The target was a four helix bundle protein from the PVC group.

Target sequence: MTSPHFHHEKLTAYQRAIEFVAWVEGVNQEITGRSAAKEQLDRASTSILLNLAEGNGKRSAADRRRFFDIARGSAVECAACLDVFVAKNLITRERAREGKAILHEAVAMISGLISHFSTKIGEDAEGYGLAEFGDKETREGDKKQDSIRP

Starting nanobody, numbered sequentially along the chain: QVQLVESGGGLVQPGGSLRLSCAASGSDFSKAFHGWYRQAPGKQRELVAHIFSSGRLIYADSVKGRFTISRDNAKNTVYLQMNSLKPEDTAVYYCNEYVITVDLAGRTVTAKLLSWGQGTQVTVSS

In silico complex, binder last:
Amino acid sequence: MTSPHFHHEKLTAYQRAIEFVAWVEGVNQEITGRSAAKEQLDRASTSILLNLAEGNGKRSAADRRRFFDIARGSAVECAACLDVFVAKNLITRERAREGKAILHEAVAMISGLISHFSTKIGEDAEGYGLAEFGDKETREGDKKQDSIRP
Amino acid sequence: QVQLVESGGGLVQPGGSLRLSCAASGSDFSKAFHGWYRQAPGKQRELVAHIFSSGRLIYADSVKGRFTISRDNAKNTVYLQMNSLKPEDTAVYYCNEYVITVDLAGRTVTAKLLSWGQGTQVTVSS
């Protein structure tokens, strides 16, 4: 069991990415031979995990967001790889929907992380830029909590 | 070394039920991913059901609503409850165990298959 606080939320997105990698391995057990499509999918799915881990290890909100953006892009690339698998008759459309469902959940959670740290960047920039008071003394973001979506 | 032993196969009439068991030893069972696969003579091995370390379940369309995968972490055992069996379910059923290893320093992610079971025959006679 891991610690629950921020680690738990980031583990949820990371866990979904892990599940996708495991799902890919299940598909690979059904497909014989090598192909460029399998190699690209393996590379893209790996990229999701590595960029989530990298972003989780950064200190600044801006750095965290940058890596999470890359992770989301890699997840979209995985979805496109599954479309290629279907077009090449390597898997059925229904099988691809299974993988895409996991990716959709992962993308939703990664998007929540991006939104969270975009809010943090805004709060940091607003705090940095708010040396005076006035209409900006009460920030909308300070009184609202953007949740990290599963 | 991870070892997987399947049991519970046999001969059954159409519409019948069987419960397959896959007992694991030598593994960190609760953190692993498990799958049931089947292979009929002359056909490729196909996924039947998958249970993820998180508890997520995946089923082949051909078995949805009829088969249920589950596991008992205390017994290190994965089950496949097979109901409403059909002749086309006739196959050797195999279980397997995966782990996903992430090496951040080496920048690698490996879906590592640890073991396959020996298989158990399921025959649905018409």

All structures and binding outcomes described here were predicted by computation, and none was measured.

The first variant carried the binder replacements Phe33Leu in CDR1 and Ser53His in CDR2. Phe33 had rested against target Ile18 and Ala22, while Ser53 had no stable contact. Once these were introduced, the predicted interaction weakened greatly. Leu33 only grazed target Ala22, His53 grazed Gln15, and the binder shifted, possibly to accommodate the bulkier histidine. The starting design remained the running best.

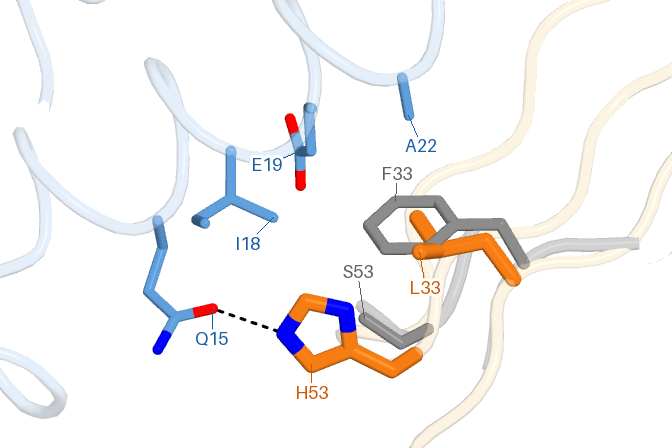
Phe33Leu and Ser53His near target Gln15, Ile18, Glu19 and Ala22, with old side chains gray, new ones orange and target residues blue. These views use one predicted model apiece and draw its polar contacts as dashes; only those that persist from model to model count as bonds in the text.

Ser53Gly was paired with Tyr98Phe in CDR3, where the tyrosine had lain against target Glu25. Predicted affinity roughly matched the running best, which was retained. Gly53 brushed target Glu19, and Phe98 covered Val21, Ala22 and Glu25, suggesting that the tyrosine hydroxyl was dispensable here.

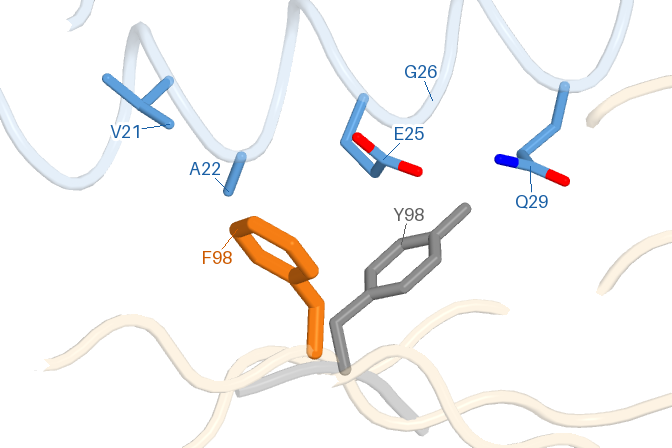
Tyr98Phe beside target Val21, Ala22 and Glu25.

Ser54Asn and Val109His altered a hydrogen-bond partner of target Glu19 and a valine seated on target Thr46, Leu49 and Leu50. Binding was expected to be severely compromised. No reliable pose emerged; histidine may have suited the leucine patch poorly, or asparagine may have disturbed the hydrogen bond.

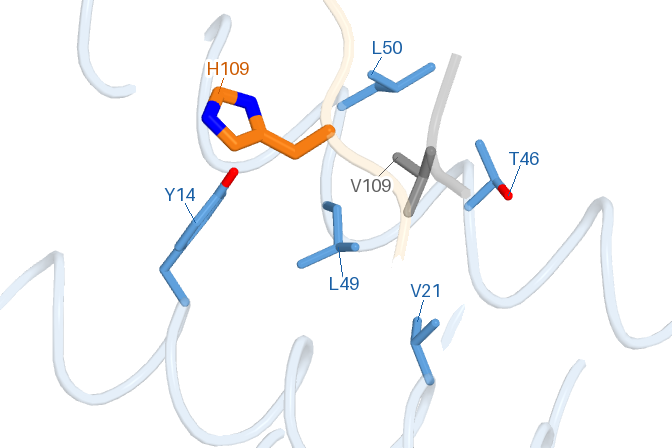
Val109His, overlaid on the earlier pose, near target Thr46, Leu49 and Leu50.

Phe33Thr and Tyr98Phe changed the rings touching target Ile18, Ala22 and Glu25. Predicted binding moved sharply downward, and the binder could not be placed confidently. Since Phe98 had been tolerated alongside Gly53, threonine or the combination probably suited this background poorly.

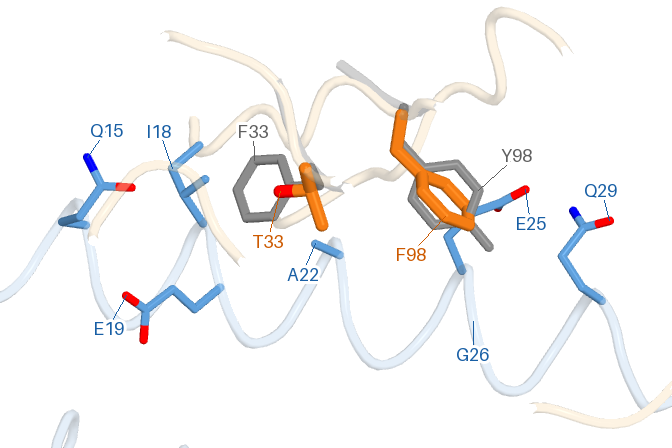
Phe33Thr and Tyr98Phe, overlaid on the earlier pose, near target Ile18, Ala22 and Glu25.

Ile58Gly in CDR2 removed a side chain lying on target Glu98, while Leu113Arg in CDR3 replaced one grazing target Glu25 and Gln29. The modelled interaction strengthened, and this variant became the running best. Gly58 barely reached the target and Arg113 had no stable contact, but binder His50 gained a hydrogen bond to target Glu98, and binder Asp61 no longer sat near that like charge. A better environment for this glutamate may have accounted for the gain.

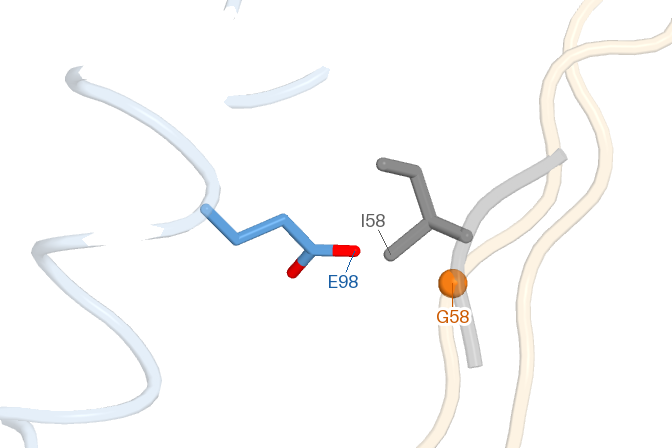
Ile58Gly beside target Glu98.

Phe52Leu and Tyr59Phe, both in CDR2, replaced a ring spanning target Glu19, Trp23 and Ile102 and another skimming Glu98. Predicted affinity was about level with the running best, and neither was kept. Leu52 retained only target Glu19, but a backbone hydrogen bond between Phe59 and target Glu98, with added packing elsewhere, may have compensated.

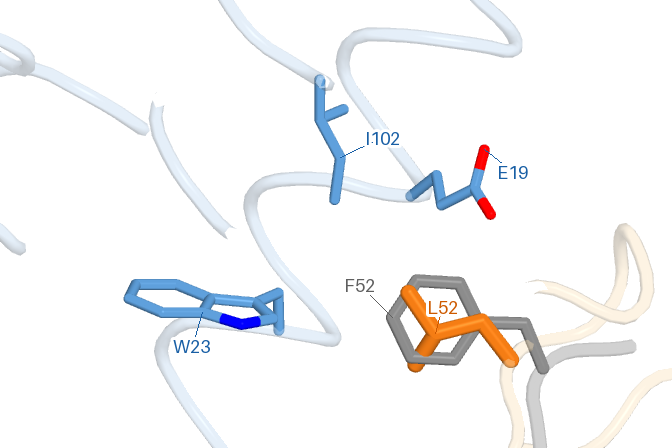
Phe52Leu near target Glu19, Trp23 and Ile102.

Tyr98Gln, Val102Thr, Leu104Asp and Val109Lys were combined in CDR3. Tyr98 had packed against target Ala22 and Glu25 and hydrogen-bonded to the Ala22 backbone. Val102 had grazed target Tyr14, Ile18, Leu49 and Leu50, Leu104 had touched Ala53, and Val109 had covered Thr46 and Leu49. Binding was predicted to suffer badly. In a different pose, Gln98 met target Ala108 and the other three had no steady contacts, probably because polar side chains suited the largely nonpolar original site poorly.

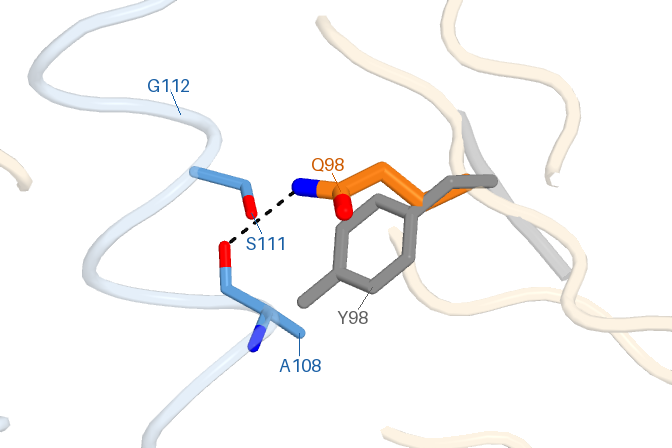
Tyr98Gln near target Ala108, Ser111 and Gly112, with the old binder overlaid on the new pose.

Phe33Asn and Leu114Arg replaced residues packed against target Ile18 and Ala22, and against Gln29, respectively. Predicted binding moved upward, and both entered the running best. Asn33 only brushed target Ala22, and Arg114 had no lasting contact. Binder Phe52 traded target Ile102 for Ala22, while binder Arg56 settled against Glu19 and Arg113 against Gln29. The benefit may therefore have been indirect, and position 33 apparently did not require a ring.

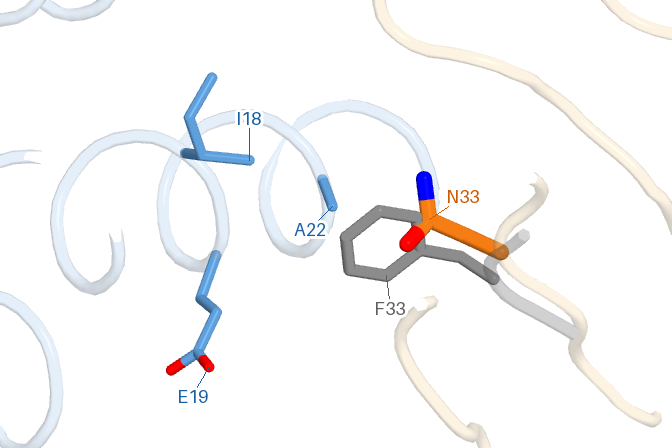
Phe33Asn near target Ile18, Glu19 and Ala22.

Asn33Ile and Leu104Asp altered a light contact with target Ala22 and the packing on target Ala53. The computed interaction weakened markedly. Ile33 rested on target Ala22, but Asp104 lost hold of the target. A carboxylate was probably unwelcome beside target Ala53 and the acidic Glu54, although its effect was not isolated.

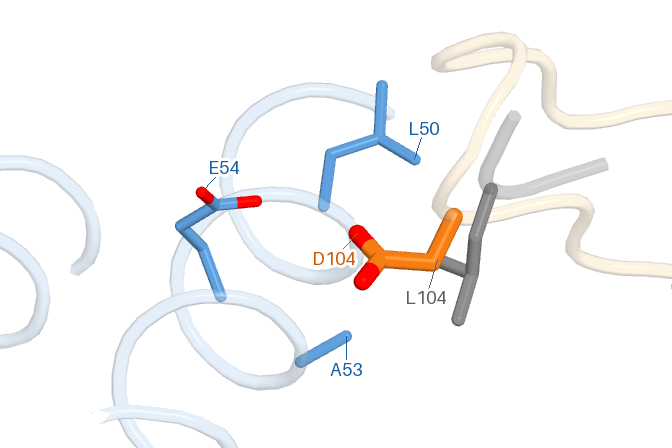
Leu104Asp near target Leu50, Ala53 and Glu54.

Asn33Asp, Ser54Thr, Arg56Tyr and Val102Asn came next. Asn33 and Val102 had touched the target only lightly, and Ser54 had hydrogen-bonded to target Glu19. Arg56, in CDR2, had formed salt bridges with target Glu19 and Glu105 and touched Ile102, despite lying near Arg16. Predicted affinity fell far below the running best, with no dependable pose. Removing a positive charge and adding a negative one near these glutamates was a plausible cause.

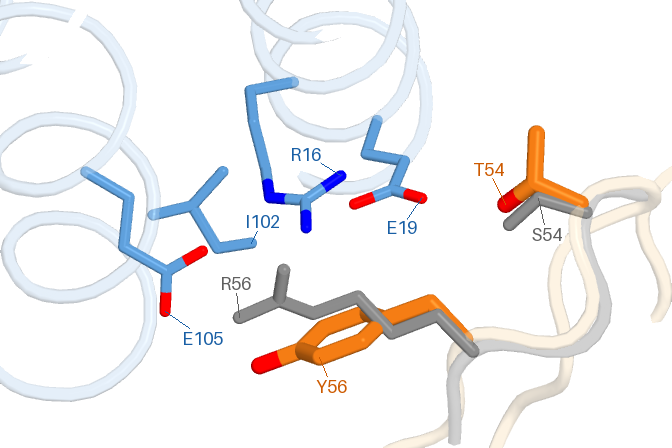
Arg56Tyr and Ser54Thr, overlaid on the earlier pose, near target Arg16, Glu19, Ile102 and Glu105.

Phe52Met replaced the ring on target Glu19, Ala22 and Trp23, and Thr108Tyr enlarged a CDR3 residue without a stable contact. Binding was expected to be heavily impaired, and no convincing pose was found. Leucine had been tolerated at position 52 in an earlier background, so the added bulk at 108 may have contributed, but the contacts could not settle this.

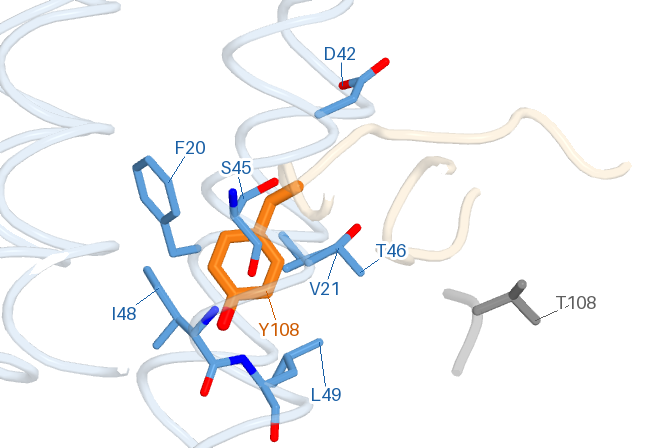
Thr108Tyr, overlaid on the earlier pose, near target Ser45, Thr46 and Leu49.

Asn33Thr, Ser53Ala, Tyr98Trp and Ala111Ile were introduced together. Asn33 had grazed target Ala22, Ser53 had been free, Tyr98 had engaged target Ala22 and Glu25, and Ala111 had touched Glu25. Predicted binding rose, giving a new running best. Trp98 kept the hydrogen bond to the target Ala22 backbone and extended its packing to Gly26 and Gln29. Thr33 rested on target Ala22, Ile111 lay on Glu25, and Ala53 stayed free. Binder Asn96 gained a hydrogen bond to target Gln29, and Phe52 regained Ile102. The broad indole probably suited the flat helix face left by alanine and glycine, though no replacement could be credited alone.

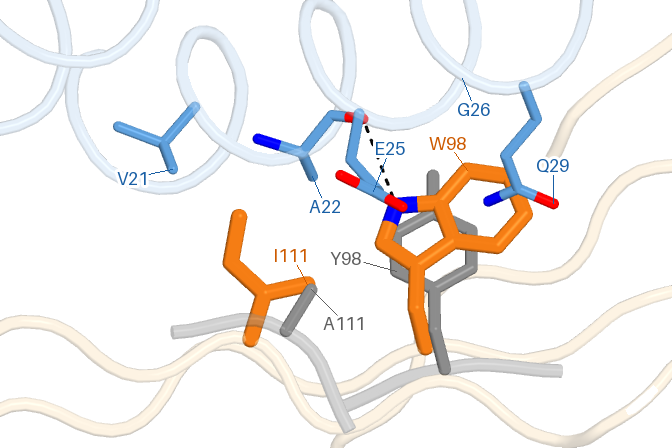
Tyr98Trp and Ala111Ile along target Ala22, Glu25, Gly26 and Gln29.

Trp98Tyr and Arg113Leu restored two starting residues. Trp98 had spanned target Ala22 to Gln29, and Arg113 by now formed a salt bridge with Glu25 and touched Gln29. The modelled interaction became much weaker. The pose shifted, Tyr98 disengaged, and Leu113 merely grazed target Glu9. The evolved interface seemed to depend on the indole, the salt bridge or both.

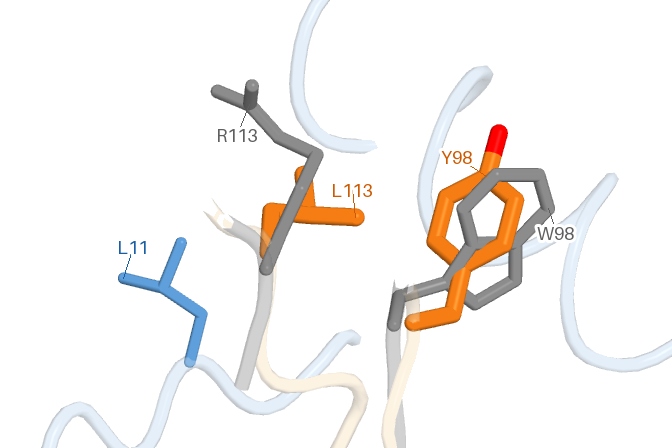
Trp98Tyr and Arg113Leu with target Leu11, the old binder overlaid on the new pose.

Phe52Trp enlarged the ring on target Glu19, Ala22, Trp23 and Ile102, while Arg113Tyr replaced the salt-bridge partner of Glu25. Predicted affinity decreased relative to the running best. Trp52 hydrogen-bonded to the target Glu19 backbone but lost Ala22, and Tyr113 had no steady contact. Binder Arg114 took over the salt bridge, perhaps limiting the damage, but binder Tyr37 and Trp98 lost their packing on target Gln29.

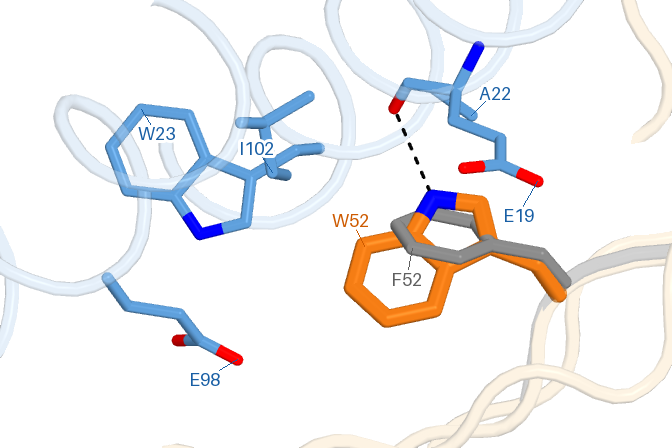
Phe52Trp near target Glu19, Ala22, Trp23 and Ile102.

Trp98Phe, Ile111Ala, Arg113Pro and Arg114Ala changed three residues contacting target Glu25 and one free arginine. Binding was predicted to deteriorate severely, with no trustworthy pose. Smaller side chains and the loss of both arginines probably left that glutamate poorly partnered, and proline may have distorted the backbone.

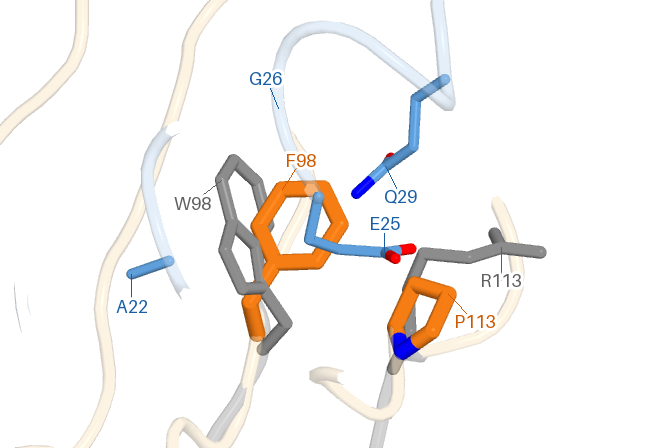
Trp98Phe and Arg113Pro, overlaid on the earlier pose, near target Ala22, Glu25, Gly26 and Gln29.

Arg56Lys and Arg107Ile replaced arginines that had formed salt bridges with target Glu19 and Glu105, and with Glu54, respectively. Predicted binding dropped steeply. The binder adopted another pose, with Lys56 against target Glu126 and Ile107 making a backbone hydrogen bond with Arg64. Lysine may have bridged two carboxylates less well, and isoleucine could not pair with a charge.

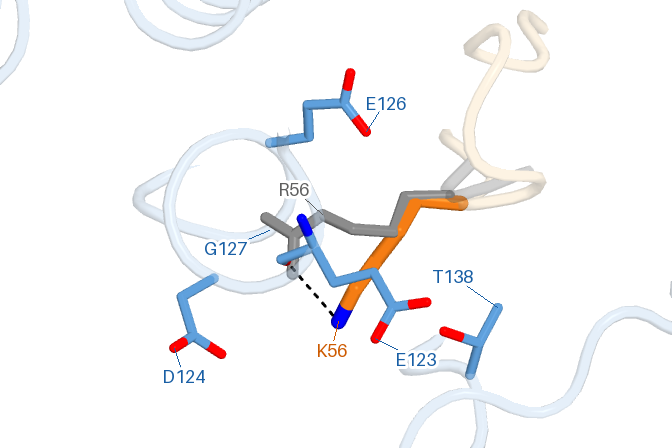
Arg56Lys near target Glu123, Asp124 and Glu126, with the old binder overlaid on the new pose.

The best design overall carried Phe33Thr, Ser53Ala, Ile58Gly, Tyr98Trp, Ala111Ile, Leu113Arg and Leu114Arg. It had a confidently modelled interface and was predicted to bind far better than the start.

Final sequence: QVQLVESGGGLVQPGGSLRLSCAASGSDFSKATHGWYRQAPGKQRELVAHIFASGRLGYADSVKGRFTISRDNAKNTVYLQMNSLKPEDTAVYYCNEWVITVDLAGRTVTIKRRSWGQGTQVTVSS

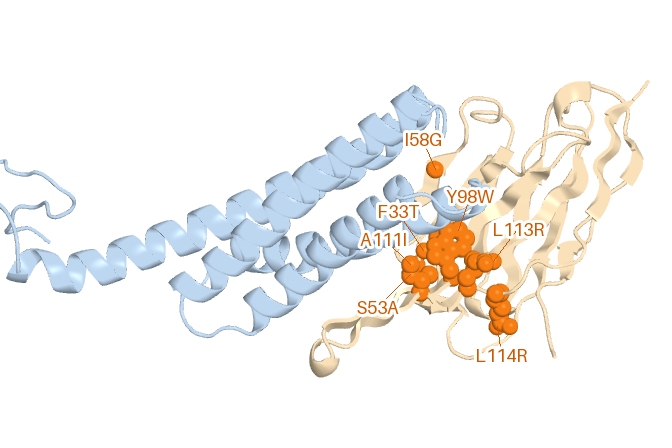
The final complex, with the target pale blue, the binder pale orange and side chains differing from the start as orange spheres.

For this target, the predictions favored a broad aromatic at binder position 98 over target Ala22 to Gln29, and phenylalanine or leucine at 52 near target Glu19. They favored nonpolar side chains at binder positions 100, 102, 104 and 109, facing target Ile18, Val21, Leu49, Leu50 and Ala53. Target glutamates were best served by binder arginines at 56 (Glu19 and Glu105), 107 (Glu54) and 113 (Glu25), with Ser54 hydrogen-bonding to Glu19. Small residues at binder positions 33, 53 and 58 sufficed in the final context. Because replacements were always made in groups, these preferences remained inferences, but the predictions argued against polar or charged residues at 104 and 109, extra bulk at 53 or 108, and removal of the salt-bridging arginines.